User: Which surface of the copper chaperone PCu(A)C does this 90-residue minibinder cover?

Target sequence: MPLRFILAFLLAVTAPLHARDYQAGKLHLEQPTARPTRPGQPAAAAYVTIENRGNAPDRLIGASTAVAGKTEIHTMTMEGGVMKMREAGEIMIAPGTTVVMQPGDGYHIMLLGLKKPLKTGEQFPLTLHFEKAGKVKVAVEVSDKIGGGPPRGHQGGGHPQAQ

Starting binder: MNKEKALELLRDIRNNSQFEYEGIRMSADDENFFVDAAELVVESGKPAELLDELAEEIVAKSDDMTEEEVISIYMLADKIRYRLEKAMEQ

Computed backbone of the complex, before any changes:
């Protein structure tokens, strides 16, 4: 096989079938990730960044995955010096805003009754259910590094009108 | 210094925060034990995932934890680990 043919084949195999960006109507989803778990750990959390590029609100109202018996939408808030984690039920994504999920504060998707450990380098499917955008299936990457910041696009050069 | 910022965060958690999962507050002894372990990780330069191993060991050695208490142990370890990792990156 010519080397150029092998390289093109490898690039095609690694192309964005595993991309971390997803689109559901006017919603843009980024970096669905979960941290690896210990053997016998009964629960884990998944995190995703959700940008609403539309003019109307949407809601994340549910999620499901085969790796867990149940999923819940949870939030963590600071109330009177107490870090409180509880089920939120849903997440409102106001128009033009971004919801960033990360382990520190705010929202996360709790995976309860894990059927197997989550191991670094693995991926698992997670279906997100939005009230308006509907169901979106994403591949959650199991990684020690949780993606969770706003997207940081960088446009090169000083050519804003470049083709 | 990233290390100093991480230690400052841990002092804030110890002095000013308690952890509660679904209405069940973690005991001060358990929370302080995790904060002490996290300080040792920061001072020794050891990997922060040792906190996850500690959570596993606490759960394995307890005979009377509810499912919510088991979940809260793992989730506290994950929150502290994440905050440490973020503080050490800055």
């Amino acid at each position: 096989m010519p080397l150029r043919f092998i390289l093109a084949f490898l690039l095609a195999v690694t192309a964005p079938l595993h991309a971390r960006d997803y689109q559901a109507g006017k919603l843009h989803l980024e970096q669905p990730t979960a941290r690896p778990t210990r053997p016998g750990q009964p629960a884990a959390a998944a995190y995703v960044t959700i940008e609403n590029r539309g003019n109307a609100p949407d809601r994340l109202i549910g999620a499901s995955t085969a790796v867990a018996g149940k999923t819940e939408i949870h939030t963590m808030t600071m109330e009177g010096g107490v870090m409180k984690m509880r089920e939120a039920g849903e997440i409102m994504i106001a128009p033009g805003t971004t919801v960033v999920m990360q382990p520190g504060d705010g929202y996360h998707i709790m995976l309860l009754g894990l059927k197997k450990p989550l191991k670094t380098g693995e991926q698992f499917p997670l279906t997100l259910h939005f009230e308006k955008a509907g169901k979106v299936k994403v591949a959650v990457e199991v990684s020690d590094k949780i993606g969770g910041g706003p997207p940081r696009g960088h446009q090169g050069g000083g050519h804003p009108q470049a083709q | 210094m990233n290390k100093e910022k991480a230690l400052e965060l841990l002092r804030d958690i110890r002095n000013n925060s308690q952890f509660e999962y679904e209405g069940i507050r973690m005991s001060a002894d358990d929370e302080n034990f995790f904060v002490d372990a996290a300080e040792l990780v920061v001072e020794s330069g050891k990997p922060a995932e040792l906190l996850d191993e500690l959570a596993e060991e606490i759960v394995a050695k307890s005979d009377d934890m509810t499912e919510e208490e088991v979940i809260s142990i793992y989730m506290l370890a994950d929150k502290i680990r994440y905050r440490l990792e973020k503080a050490m990156e800055q």

Expert: It covers the target's methionine-rich strands around Met76, Met83 and Met85, plus loops carrying Arg35, Arg38 and Gln102 to Gly104. A binder strand pairs with the target's backbone, while the third and fourth helices meet the loops. Every structure and binding outcome here is computed, with nothing measured. Edited residues are always the binder's, and their contact partners the target's.

User: The starting design is the first incumbent, the best so far. What does Lys79→Val do in the fourth helix?

Expert: Lys79 lies against target Met76 and Pro103, hydrogen bonding to the latter's backbone. The edit gives a far better predicted binder, which becomes the incumbent. Valine touches Met76 and Gly104, while binder Arg83 trades a salt bridge with Asp105 for a hydrogen bond to Gly104's backbone. A compact nonpolar group probably suits this methionine surface better than a charge.

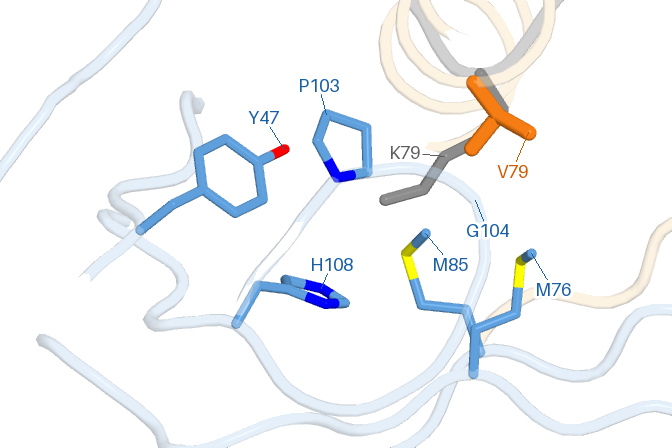
Lys79→Val near Met76, Pro103 and Gly104, with the old side chain gray, the new one orange and target residues blue. In every panel, a dashed line is a polar contact in that particular model; the text goes by what most predictions agree on, which may be fewer bonds.

User: What about Glu49→Phe + Arg83→Tyr?

Expert: Glu49, in the third helix, sits near the like-charged target Asp144, and Arg83 bonds to Gly104. Predicted binding is essentially unchanged, so the incumbent stays. Phenylalanine finds no lasting partner, while tyrosine rests against Gly104, perhaps making up for the lost bond.

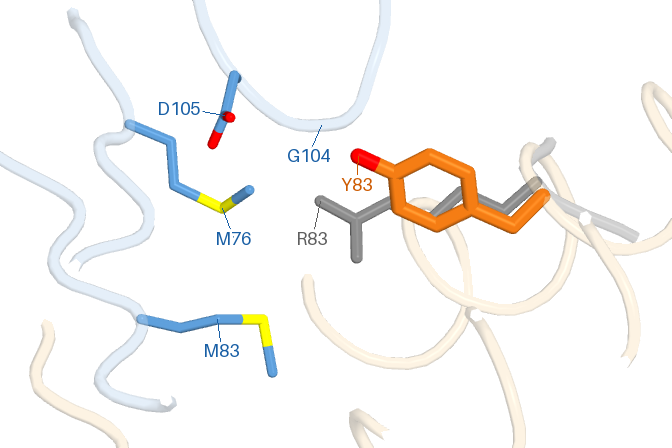
Arg83→Tyr with target Met76, Met83, Gly104 and Asp105.

User: And Glu31→Ala + Val79→Glu?

Expert: Glu31, in the second helix, grazes target Met83; Val79 touches Met76 and Gly104. The calculation disfavors the pair. Alanine makes no stable contact, and glutamate bonds to Gly104's backbone while binder Arg83 stops doing so. Putting charge back beside Met76 may be the cost.

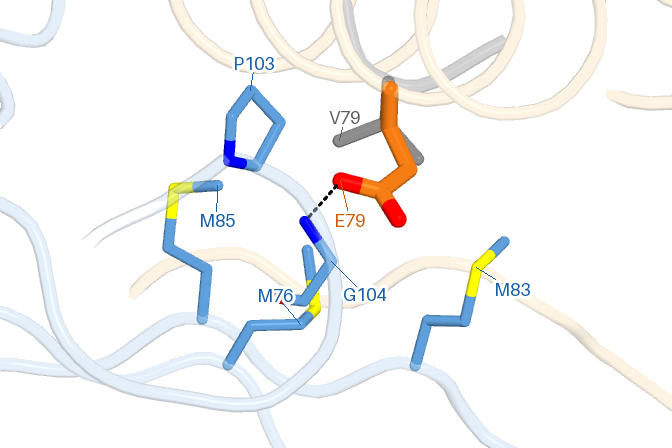
Val79→Glu with target Met76, Met83 and Gly104.

User: Does Lys86→Val matter?

Expert: Lys86, late in the fourth helix, has no consistent target contact. The modelled interface holds level, and the edit is not kept. Valine makes no lasting contact either, which likely explains the indifference.

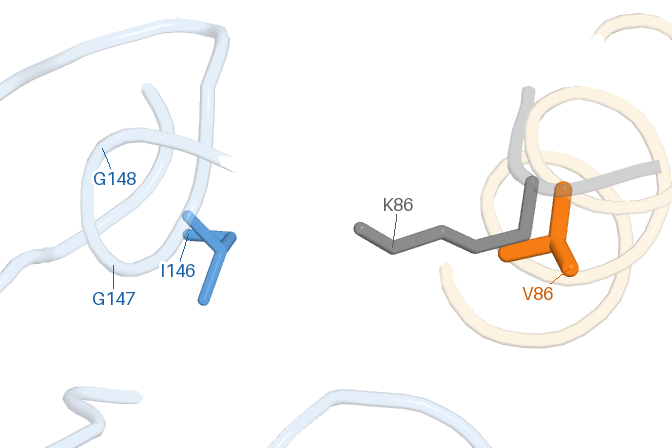
Lys86→Val with target Ile146, Gly147 and Gly148.

User: How does Glu56→Lys + Arg83→Tyr fare?

Expert: Glu56, in the third helix, forms a salt bridge with target Arg38, and Arg83 has its Gly104 bond. This is a much poorer predicted binder. Lysine loses Arg38, tyrosine again touches Gly104, and binder Gln18 loses its backbone bond to Gly81. Since Tyr83 was tolerated in another pairing, suspicion falls on placing a positive charge near arginine.

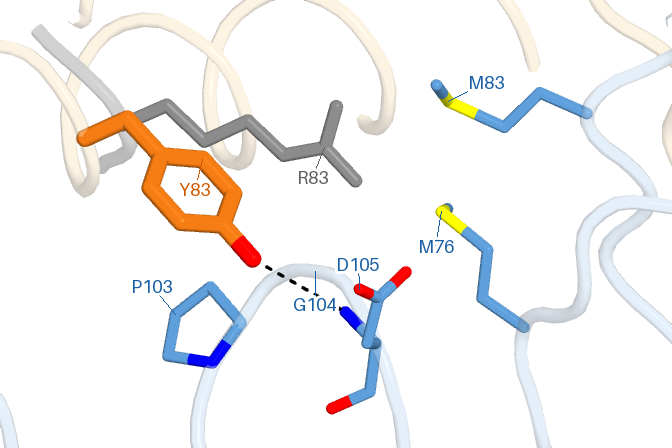
Arg83→Tyr with target Met76, Pro103, Gly104 and Asp105.

User: What happens with Glu53→Phe + Arg81→Tyr?

Expert: Glu53 only brushes target Arg38. Arg81, in the fourth helix, lies against the like-charged Arg35 but bridges to Asp144. Together the edits are predicted to impair binding. Phenylalanine finds no partner, tyrosine keeps only Arg35, and binder Glu85 loses its own Arg35 salt bridge. The lost charge pairs plausibly outweigh any relief from repulsion.

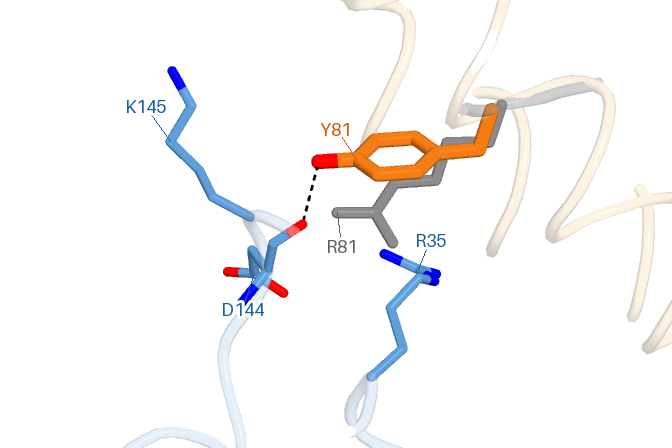
Arg81→Tyr with target Arg35, Asp144 and Lys145.

User: Take Val70→Tyr + Arg83→Thr.

Expert: Val70, early in the fourth helix, rests on target Pro42, while Arg83 reaches Gly104. The modelled interface deteriorates sharply. Tyrosine still meets Pro42, threonine loses touch with the target, and binder Glu22 loses a hydrogen bond to His74. The larger ring may disturb how the helix sits, though the edits cannot be separated.

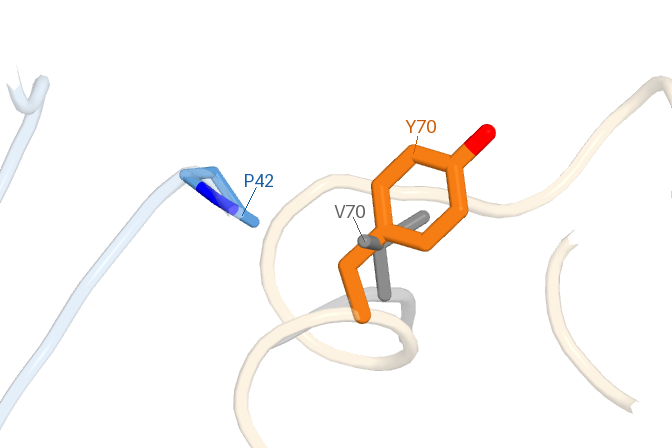
Val70→Tyr beside target Pro42.

User: What of Phe19→Val + Asp52→Trp?

Expert: Phe19, on the pairing strand, covers target Met83 and Met85; Asp52, in the third helix, touches Arg38. The calculation strongly disfavors this combination. Valine retains only Met83, and binder Gln18 loses its Gly81 bond. Tryptophan adds Pro36 alongside Arg38, apparently too little to offset the weakened strand, unless its bulk is itself a problem.

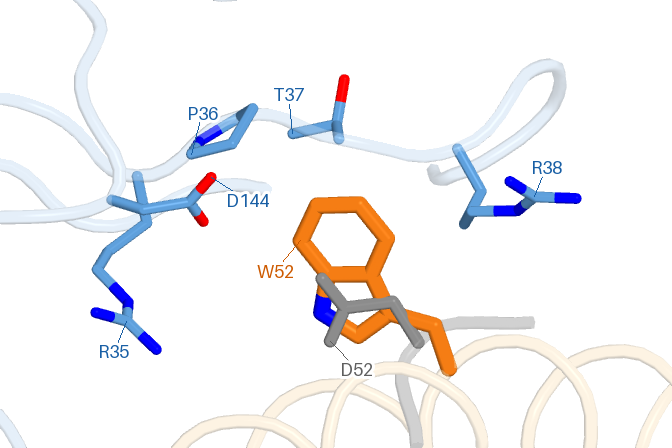
Asp52→Trp with target Arg35, Pro36 and Arg38.

User: Suppose Val79→Glu + Arg83→Thr are combined.

Expert: Both original residues meet target Gly104, and Val79 also touches Met76. The result is a poorer predicted binder. Glutamate keeps Met76 and bonds to Gly104's backbone, while threonine has no partner. Both designs with Glu79 fall behind, consistent with a nonpolar preference there, although neither isolates it.

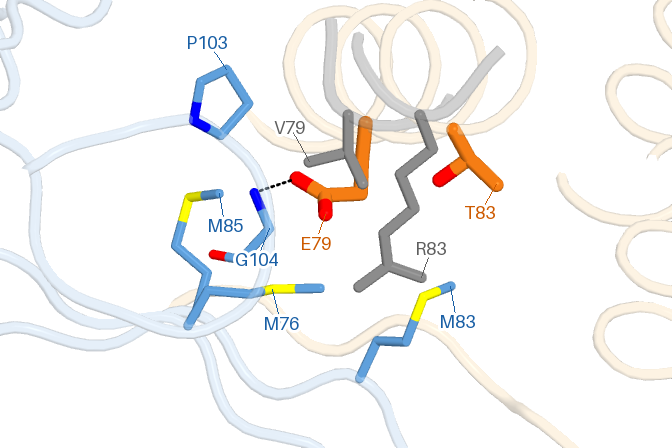
Val79→Glu + Arg83→Thr with target Met76, Pro103 and Gly104.

User: And Arg83→Ser + Lys86→Tyr?

Expert: Arg83 supplies the Gly104 bond, whereas Lys86 holds nothing. Binding is predicted to suffer. Tyrosine reaches target Pro150, but serine makes no lasting contact, and binder Glu22 loses its His74 bond. Like threonine, serine may be too short to reach the Gly104 loop.

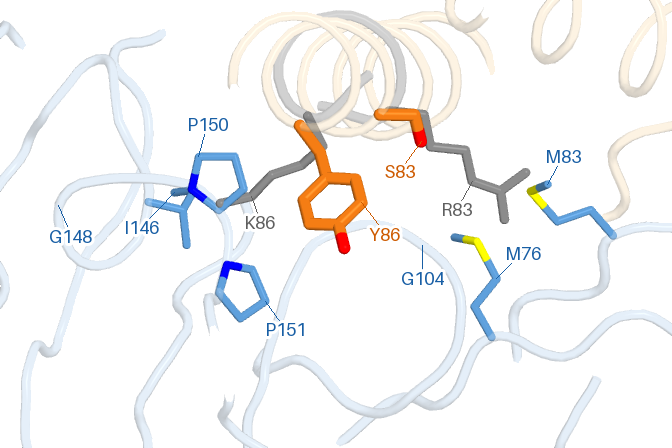
Arg83→Ser + Lys86→Tyr with target Gly104, Ile146 and Pro150.

User: What does Arg25→Ile + Met75→Trp do?

Expert: Arg25, in the loop after the strand, touches target Val82. Met75, in the fourth helix, lies against Met85 and Met110. The modelled interface deteriorates badly. Isoleucine loses Val82; tryptophan meets Ala45, Tyr47, Met76, Met85 and His108, but leaves Met110. Binder Glu22 loses its bonds to His74 and the Met85 backbone, so the bulky ring may be prying the strand's end away.

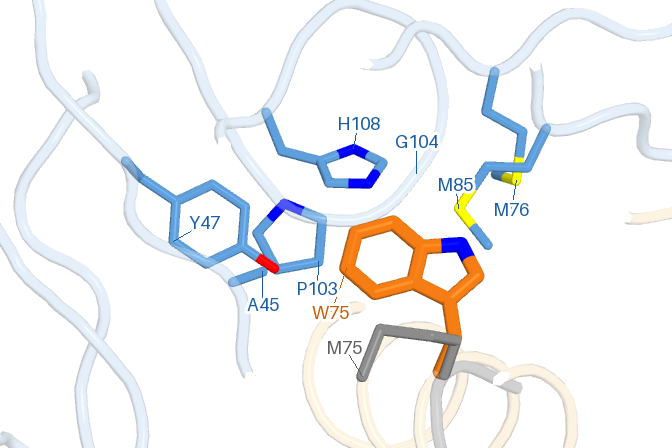
Met75→Trp with target Ala45, Tyr47, Met76, Met85 and His108.

User: How about Ser17→Gln + Tyr82→Trp?

Expert: Ser17, just before the strand, touches target Met83. Tyr82, in the fourth helix, lies along Gln102 and Pro103, hydrogen bonding to Gln102. These edits are predicted to improve binding, and both enter the incumbent. Glutamine reaches Met78, tryptophan spans Gln102 through Gly104, and binder Glu53 gains a salt bridge with Arg38. Broader loop coverage may help, but the credit cannot be divided.

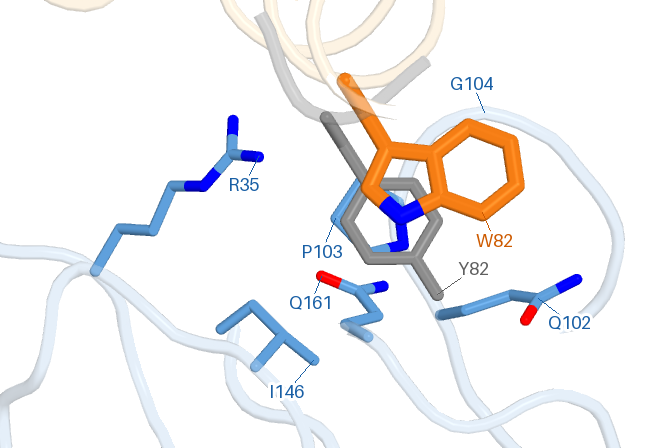
Tyr82→Trp with target Gln102, Pro103 and Gly104.

User: What follows from Phe19→Leu + Arg25→Glu?

Expert: Phe19 covers target Met83 and Met85, and Arg25 meets Val82. The design is a far poorer predicted binder. Leucine holds only Met83, glutamate has no partner, and the binder shifts, losing Gln18's bond to Gly81. Both smaller replacements for Phe19 give up Met85, suggesting that the ring's reach matters, though each comes with another edit.

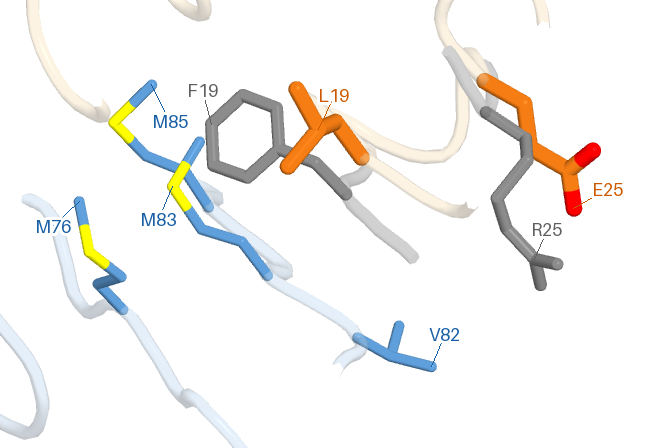
Phe19→Leu + Arg25→Glu with target Val82, Met83 and Met85.

User: Consider Asp52→Ser + Asp78→Glu.

Expert: Asp52 touches target Arg38. Asp78, in the fourth helix, has a salt bridge and a backbone hydrogen bond with Arg35, and also bonds to Tyr47. The calculation favors the pair, making this the incumbent. Serine keeps Arg38; glutamate lies along Arg35 and retains the salt bridge without those hydrogen bonds. The longer acid might pair more comfortably, but the contacts do not clearly explain the gain.

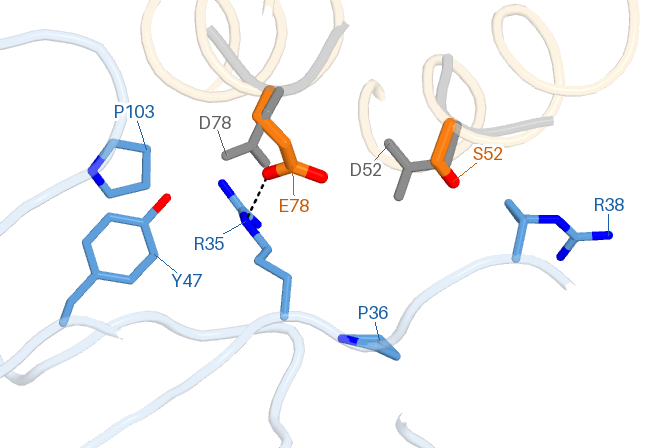
Asp52→Ser + Asp78→Glu with target Arg35, Arg38 and Tyr47.

User: What about Gln18→Ala alone?

Expert: Gln18, on the strand, makes backbone hydrogen bonds with target Gly81 and Met83. Predicted binding stays about the same, and glutamine remains. Alanine preserves those bonds, presumably because they need no particular side chain.

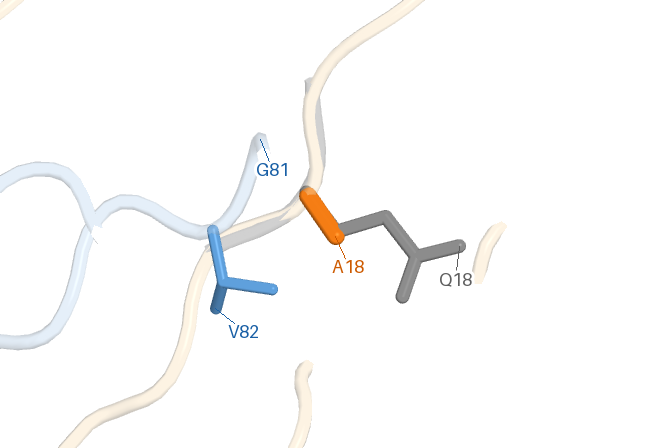
Gln18→Ala with target Gly81 and Val82.

User: And Glu31→Tyr + Glu49→Ser?

Expert: Glu31 just skims target Met83, and Glu49 sits near Asp144. The modelled interface improves, so both edits are carried forward. Tyrosine settles against Met83, serine makes no stable contact, and binder Gln18 now touches Val82. Aromatic contact with methionine and relief of charge repulsion could each contribute, although removing Glu49 brought no net gain in its earlier pairing.

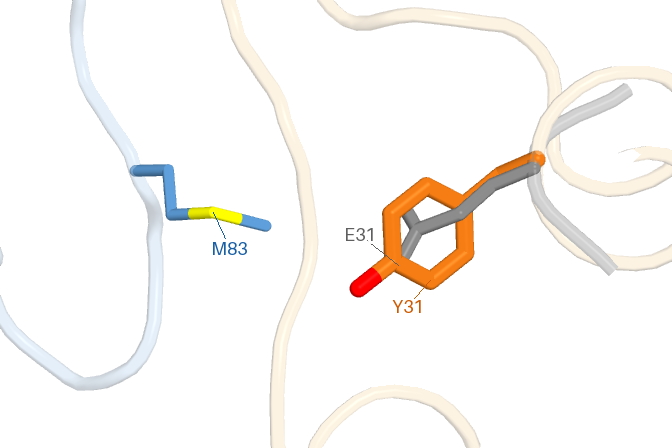
Glu31→Tyr beside target Met83.

User: What does Gln18→Ala + Phe33→Lys change?

Expert: Gln18 pairs with target Gly81 and Met83 and touches Val82; Phe33, in the second helix, has no regular partner. The calculation shows no real preference, leaving the incumbent in place. Alanine keeps those contacts and lysine adds none, so the interface probably depends little on either side chain.

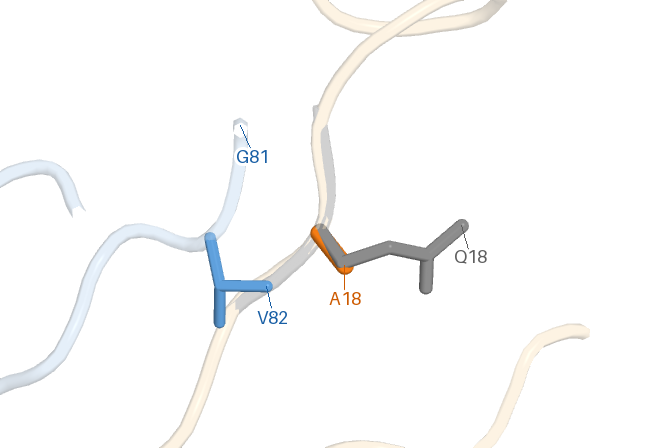
Gln18→Ala near target Gly81 and Val82.

User: And Gln18→Ala by itself on this incumbent?

Expert: Gln18 still has its backbone bonds and its contact with target Val82. The edit is predicted neither to help nor to hurt appreciably, and is not adopted. Alanine maintains the same contacts, again suggesting that the main chain does the work.

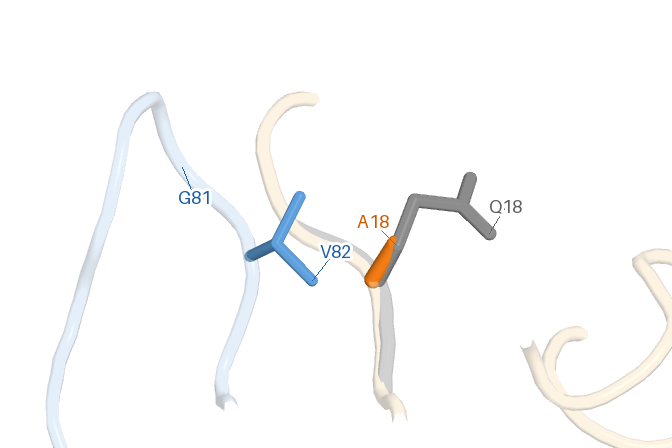
Gln18→Ala alongside target Gly81 and Val82.

User: Which design comes out best overall?

Expert: The incumbent, carrying Ser17→Gln + Glu31→Tyr + Glu49→Ser + Asp52→Ser + Asp78→Glu + Lys79→Val + Tyr82→Trp. It is a far better predicted binder than the start, with a confidently modelled interface.

Final binder: MNKEKALELLRDIRNNQQFEYEGIRMSADDYNFFVDAAELVVESGKPASLLSELAEEIVAKSDDMTEEEVISIYMLAEVIRWRLEKAMEQ

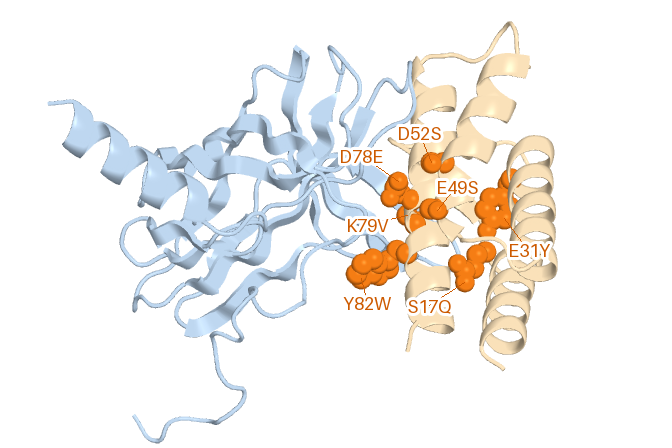
The whole final complex, with the target pale blue, the binder pale orange and side chains that differ from the start as orange spheres.

User: So what does this target want from a binder?

Expert: The predictions favor a strand, binder positions 18 to 22, whose backbone pairs with target Gly81, Met83 and Met85. Position 18 can be glutamine or alanine. Around the target's methionines they favor largely nonpolar side chains of fitting size: Phe19, Tyr31, Met75 and Val79. The valine is the only gain traced to a single edit, so the other preferences are less certain.

Along the target's Gln102 to Gly104 loop, the favored design places a broad ring, Trp82, and position 83 seems to need a long or large side chain. Target Arg38 is met by binder Glu53 and Glu56, Arg35 by Glu78 and Glu85, and Asp144 by Arg81. Small serines are accommodated at 49 and 52.

The predictions argue against charge at 79, lysine at 56 and tyrosine replacing Arg81. Designs that shrink 19 or 83, replace Arg25, or add bulk at 52, 70 or 75 are also disfavored. Extra contacts seem to be worth little when the strand pairing loosens.